User: The target is the polyhydroxyalkanoic acid system protein from Novosphingobium.

Target sequence: MDIAIPHSLGRVEAKRRIEVGLPKLAAHIPGGGSLASEWAGDYVLNMTITALGSRIPVSLTIEEDRLSGSLEVPALMRMMQGQVAEFVKLSAGKMLDKP

Starting nanobody, numbered sequentially along the chain: EVQLVESGGGLVQPGGSLTLSCAASGFIFSIKFIAWYRQAPGKKRELVAGISGGGSTDYMDSVKGRFTISRDNAKNSVYLQMNSLRAEDTAVYYCATIKITVSTPDFPHLYLLWGQGTLVTVSS

Folding the sequences together gives this model.
């Protein structure tokens, strides 16, 4: 499943805002969820959201004018992929909005 | 606020059938996803079946063809029809939904809301 979040920050500033926001995001998955993340390159962020009894891999690429990404939702969890995608979109939007 | 209440559990013989119900109260029945989970003694809770707001369904492999999830929006209820039951289906069954809350200026929260559970025992 693919996501895209437009921004006008440029990749360097977008990355900086995401780096500031990532440690805070983990505290916002209270229903037994968790988040782990690592940079797979200067502008590629790999995350694993553990929620809903499952691990959900998320890959985000920081581009000059957008975040693009994908979720690998297990087949059984396909019914909830829209809600997981919305959570990622809202969270990334909050990060990008904070200078 | 949302509450989920399961019912319909009981003792059945192998090969038997049972229908579980999940009644939702509050304003969540317009939410897009409700699922059944189960937890067998000594095991982790596992996702069994899910249904979207649009009626799309999916199932864990071991229950495909035996279990059917459905919803009745007029009754604010979701059902799990369990056929051809096996001993390994013995578990406490829970219905659950996802809630996303937005708190400005904070990040959204993602969590599961659970019912209290209903016990299904499959035994000769």
């Amino acid at each position: 499943m693919d996501i895209a979040i437009p921004h006008s920050l440029g990749r360097v500033e977008a990355k900086r805002r995401i780096e500031v926001g990532l440690p805070k995001l983990a505290a916002h998955i209270p229903g037994g969820g968790s988040l782990a993340s690592e940079w797979a390159g200067d502008y590629v962020l790999n995350m694993t959201i553990t929620a809903l009894g499952s691990r959900i891999p998320v890959s985000l690429t920081i581009e000059e004018d957008r975040l693009s990404g994908s979720l690998e939702v297990p087949a059984l969890m396909r019914m909830m992929q829209g809600q997981v995608a919305e959570f990622v979109k809202l969270s990334a939007g909050k990060m990008l909005d904070k200078p | 606020e949302v509450q989920l209440v399961e019912s319909g559990g009981g003792l059945v013989q192998p090969g038997g059938s049972l229908t579980l119900s999940c009644a939702a109260s509050g304003f969540i029945f317009s939410i897009k996803f409700i699922a059944w989970y189960r937890q067998a003694p000594g095991k982790k809770r596992e996702l069994v079946a899910g249904i979207s707001g649009g009626g799309s369904t999916d199932y864990m492999d071991s229950v495909k063809g035996r279990f059917t999830i459905s919803r009745d929006n007029a009754k604010n209820s979701v059902y799990l029809q369990m056929n051809s039951l096996r001993a390994e289906d013995t578990a406490v069954y829970y219905c659950a939904t996802i809630k996303i809350t937005v708190s400005t200026p904070d990040f959204p929260h993602l969590y599961l809301l659970w019912g209290q559970g209903t016990l299904v025992t499959v035994s000769s």

All structures and changes in binding here are computed predictions, not measurements. In the first trial, what does mutating binder serine 52 to isoleucine do?

Advisor: It is predicted to be neutral. Ser52, in CDR2, only grazes target Met79. Isoleucine packs against that methionine, but the added hydrophobic contact brings no evident advantage, so the starting design remains the running best.

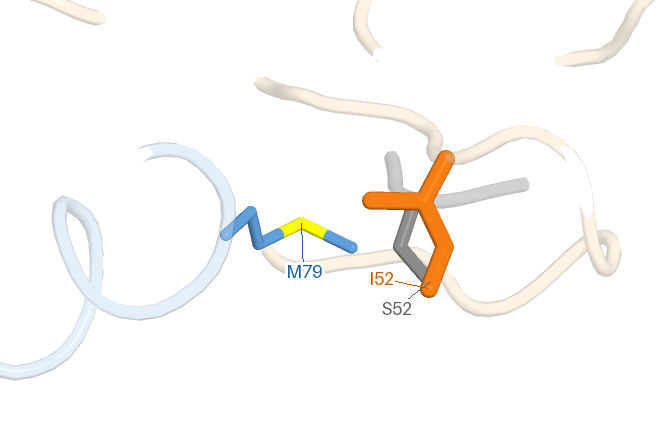
Serine 52 to isoleucine beside target Met79, with the old side chain gray, the new one orange and target residues blue. These views use one predicted model apiece and draw its polar contacts as dashes; the description keeps to bonds found in a majority of the models.

User: What about isoleucine 100 to glycine, in CDR3?

Advisor: That is a predicted loss. Ile100 lies against Gln83, Glu86 and Phe87 on a target helix, and the glycine variant cannot be placed reliably. Removing the side chain probably costs packing and loosens the loop. Ile100 stays.

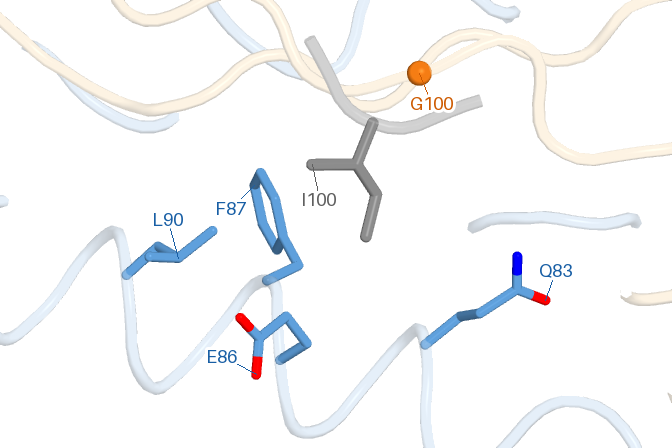
Isoleucine 100 to glycine, overlaid on the earlier pose, with target Gln83, Glu86, Phe87 and Leu90.

User: And isoleucine 98 to proline, in the same loop?

Advisor: The prediction is neutral. Ile98 packs against target Leu52 and Met80, whereas proline meets Gln83. Binder Phe107 gains contact with target Ser91, but binder Asp58 loses its salt bridge to target Arg78, and binder Leu110 its backbone hydrogen bond to target His28. The mutation is not kept.

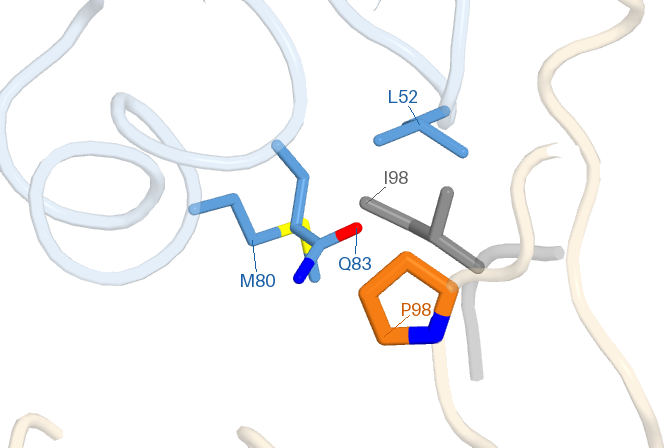
Isoleucine 98 to proline among target Leu52, Met80 and Gln83.

User: How does leucine 110 to valine fare?

Advisor: It is predicted to be deleterious. Leu110, in CDR3, rests on target Phe87 and pairs its backbone with that of target His28. With valine, no dependable binding arrangement emerges. The shorter, beta-branched side chain may reach the ring poorly, and leucine is retained.

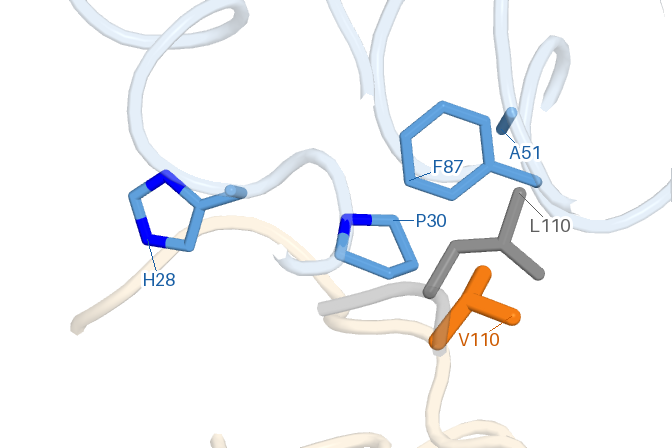
Leucine 110 to valine with target His28, Pro30, Ala51 and Phe87.

User: What comes of proline 105 to aspartate?

Advisor: A predicted gain, making this the running best. Pro105, in CDR3, brushes target Lys94 and Lys98, and aspartate brushes only Lys94. Binder Thr104 gains a backbone hydrogen bond to that lysine, while binder Asp58 loses its salt bridge. A freer backbone or a negative charge near the target's lysines could be responsible.

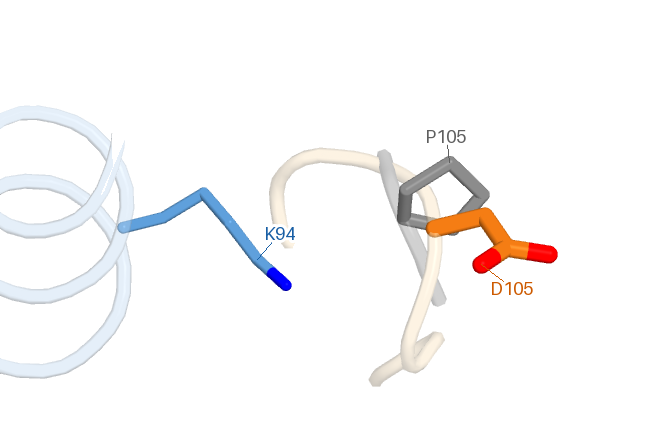
Proline 105 to aspartate near target Lys94.

User: Next door, what does aspartate 106 to glycine do?

Advisor: Predicted binding is about unchanged, so Asp106 stays. Aspartate packs against target His28 and hydrogen-bonds to it, while glycine merely skims target Lys94. Binder Thr104 also loses its hydrogen bond, and binder Lys32 and Phe107 lose contact with target Gln83 and Gly21, respectively. The contacts do not explain why this is tolerated.

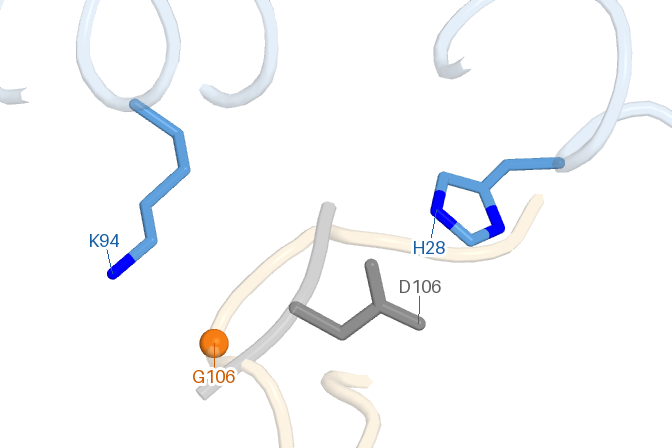
Aspartate 106 to glycine with target His28 and Lys94.

User: What if a trial combines phenylalanine 107 to tryptophan, histidine 109 to valine, tyrosine 111 to glutamine and leucine 112 to asparagine?

Advisor: Together these CDR3 mutations give a large predicted gain, and all enter the running best. Trp107 keeps phenylalanine's contacts with target Lys24, His28, Lys94 and Met95, trading Gly21 for Ser91. Val109 holds target His28 but releases Pro30, which Gln111 reaches only faintly compared with tyrosine. Leu112 touched target Ile29, Gly31, Ala51 and Leu52, with a backbone hydrogen bond to Pro30. Asn112 instead packs against target Pro30 and Leu52 and hydrogen-bonds to the Leu52 backbone, a natural role for an amide.

Elsewhere, binder Asp105 gains a salt bridge to target Lys24 and binder Ile98 reaches target Ala51, while binder Thr104 and Asp106 lose hydrogen bonds. No single mutation can take the credit.

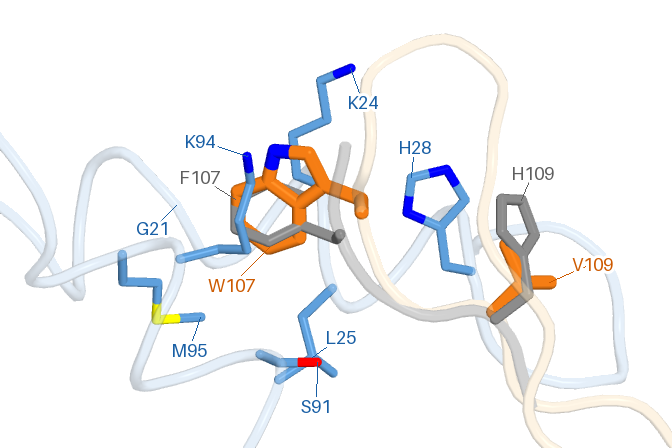
Phenylalanine 107 to tryptophan and histidine 109 to valine, with target residues including Lys24, His28, Ser91, Lys94 and Met95.

User: What about tyrosine 59 to glutamine, in CDR2?

Advisor: It is predicted to be neutral and is not carried forward. Either residue hardly reaches target Leu76, so there is probably little to gain or lose.

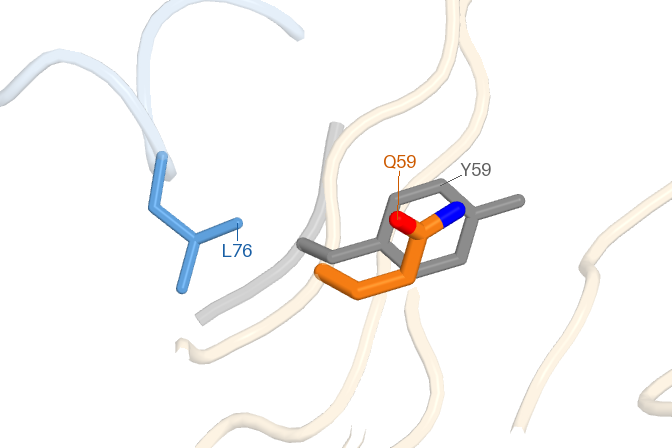
Tyrosine 59 to glutamine near target Leu76.

User: And reverting tryptophan 107 to phenylalanine?

Advisor: That too comes out neutral in the prediction. Phenylalanine covers the same target residues plus Leu25, and binder Phe33 gains a backbone hydrogen bond to target Gln83. Either ring seems to suit this patch, suggesting that tryptophan alone did not drive the earlier gain. Trp107 stays.

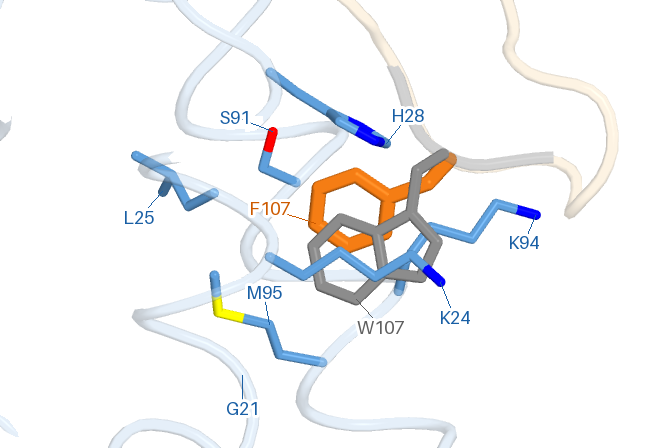
Tryptophan 107 to phenylalanine among target residues including Lys24, Leu25, His28, Lys94 and Met95.

User: How does aspartate 106 to valine fare?

Advisor: It brings a predicted loss and is dropped. Both residues only graze target Lys94, but binder Asp105 loses its salt bridge to target Lys24, and binder Ile100 and Trp107 exchange some packing partners. Since glycine was tolerated here, valine's branching may be disturbing the loop, with the missing charge mattering less.

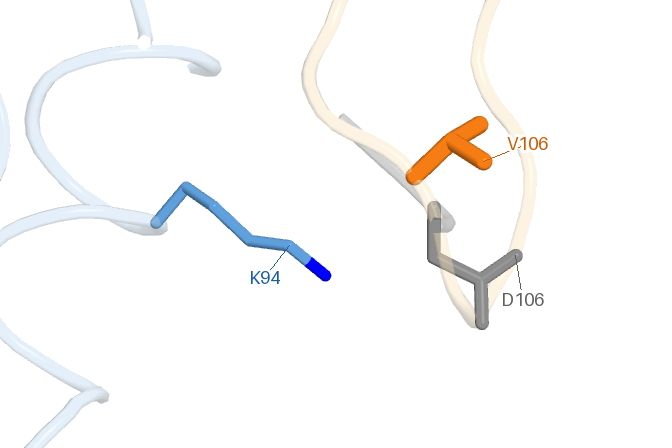
Aspartate 106 to valine beside target Lys94.

User: What happens with glycine 50 to tyrosine, isoleucine 98 to glycine, valine 109 to aspartate and asparagine 112 to tyrosine together?

Advisor: The set is predicted to be strongly deleterious, so the running best stands. Gly50, in CDR2, scarcely met the target, whereas Tyr50 hydrogen-bonds to target Arg78 and packs against Met79. Gly98 keeps a backbone bond to target Gln83 but loses isoleucine's packing there and on Ala51, Leu52 and Met80. Asp109 leaves target His28, and Tyr112 contacts target Leu52 and Met80 without asparagine's hydrogen bond. The binder shifts, and its Phe33 and Tyr37 let go of target Leu52. Redistributing so much bulk may spoil the fit, though the individual effects cannot be separated.

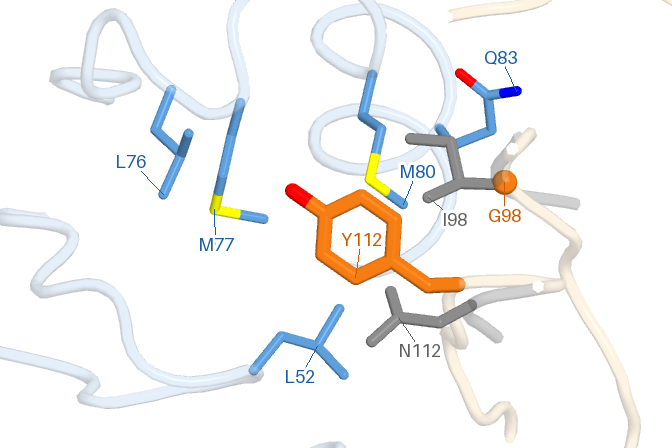
Asparagine 112 to tyrosine and isoleucine 98 to glycine, with the old binder overlaid on the new pose, near target Leu52, Met80 and Gln83.

User: What about aspartate 58 to serine with aspartate 106 to glycine?

Advisor: The pair is predicted to be beneficial and joins the running best. In CDR2, Ser58 keeps aspartate's packing against target Leu76 and adds a hydrogen bond to its backbone. Position 106 still just brushes target Lys94. Glycine alone was neutral earlier, which hints at a role for serine, but that was in a different CDR3.

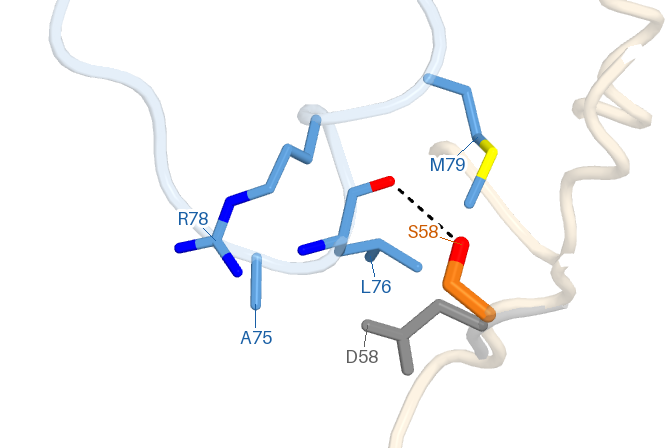
Aspartate 58 to serine with target Ala75, Leu76, Arg78 and Met79.

User: And serine 58 to glutamine?

Advisor: No appreciable change is predicted, and Ser58 stays. The longer side chain gives up both interactions with target Leu76 and lies against Met79, while binder Trp107 loses target Ser91. Serine's hydrogen bond therefore appears replaceable.

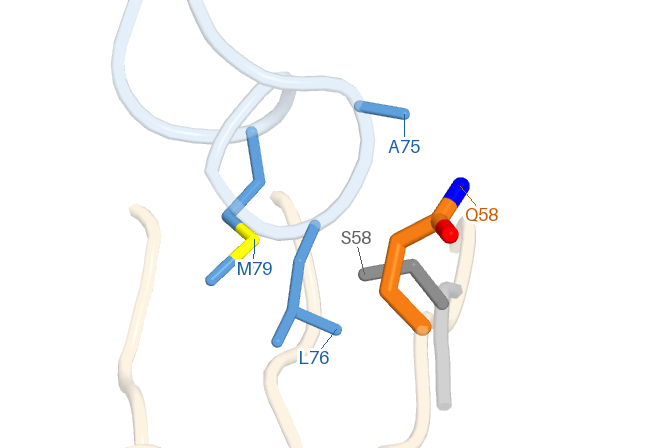
Serine 58 to glutamine with target Ala75, Leu76 and Met79.

User: What does isoleucine 98 to proline do in this background?

Advisor: Here it is a predicted loss, so Ile98 remains. Proline still touches target Leu52 and Gln83 but loses Ala51 and the backbone hydrogen bond to Gln83. Binder Phe33 and Ala96 also part from target Leu52, despite new contacts elsewhere. Proline has no backbone NH to donate, and the starting design lacked that bond, which may explain why the same mutation was neutral there.

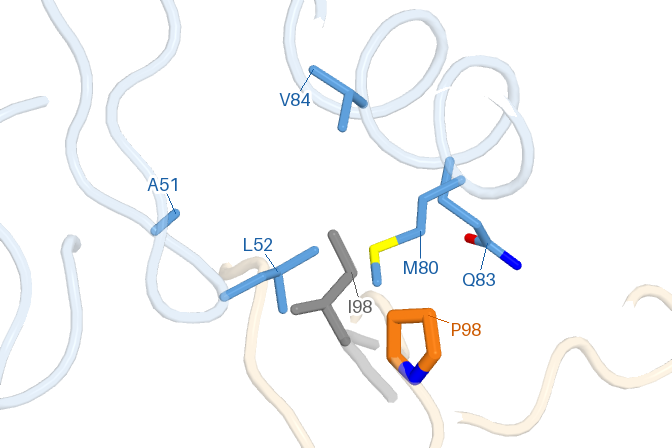
Isoleucine 98 to proline among target Ala51, Leu52, Met80, Gln83 and Val84.

User: How about phenylalanine 33 to tyrosine, isoleucine 98 to tyrosine, tryptophan 107 to aspartate and proline 108 to serine?

Advisor: The predicted loss is large, and none is kept. Phe33, in CDR1, covered target Leu52, Met79, Met80 and Gln83, overlapping the patch under binder Ile98. Binder Pro108 sat on target Phe87, Leu90 and Ser91, beside the patch under binder Trp107. The variant has no trustworthy placement, so its contacts are unknown. Replacing two rings with small polar groups plausibly strips away packing, but the tyrosines may contribute too.

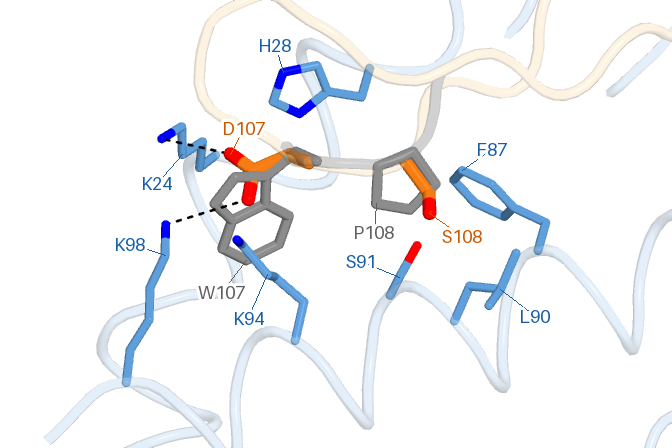
Tryptophan 107 to aspartate and proline 108 to serine, with target residues including Lys24, His28, Phe87, Leu90 and Lys94.

User: What follows from phenylalanine 33 to threonine with serine 103 to threonine?

Advisor: This pair is predicted to be deleterious and is set aside. Thr33 keeps target Met79 and Met80 and hydrogen-bonds to the Met79 backbone, but no longer reaches Leu52 or Gln83. Binder Ser58 moves from target Leu76 to Met79. Position 103, in CDR3, only skims target His28 either way, so the missing ring is the likelier cause, though it is not isolated.

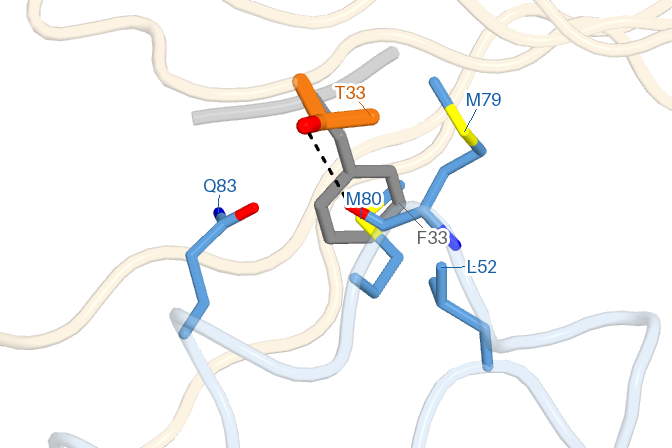
Phenylalanine 33 to threonine with target Leu52, Met79, Met80 and Gln83.

User: Which design is best overall?

Advisor: It is the one carrying Ser58, Asp105, Gly106, Trp107, Val109, Gln111 and Asn112, with a confidently modelled interface and a large predicted gain over the start.

Its sequence: EVQLVESGGGLVQPGGSLTLSCAASGFIFSIKFIAWYRQAPGKKRELVAGISGGGSTSYMDSVKGRFTISRDNAKNSVYLQMNSLRAEDTAVYYCATIKITVSTDGWPVLQNLWGQGTLVTVSS

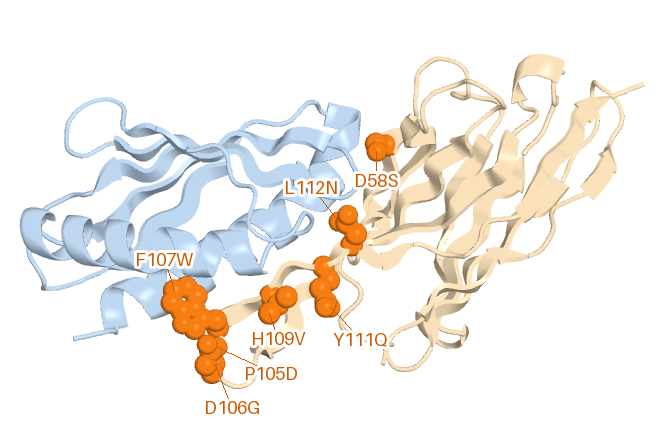
The final complex, with the target pale blue, the binder pale orange and side chains that differ from the start as orange spheres.

User: What does this target want from a binder?

Advisor: The predictions favor hydrophobic packing, mostly from CDR3, supported by hydrogen bonds to the target's backbone. On the target helices, they favor an aromatic residue at binder position 107, either tryptophan or phenylalanine, with binder Ile100, Pro108 and Leu110 gathered around target Phe87. Aspartate at binder position 105 suits the nearby lysines.

Around target Leu52, they favor the binder's aromatic Phe33, aliphatic Ile98 and framework Tyr37 and Trp114. Binder Asn112 and Val109 fit as part of a jointly favorable set. Binder positions 52, 58 and 59 each tolerate an alternative.

The predictions argue against trimming binder Ile100 or Leu110, placing valine at 106, or putting proline at 98 once that backbone bonds to target Gln83. They also disfavor combinations that remove the ring at 33 or 107, or that hollow out 98 while adding bulk at 50 and 112.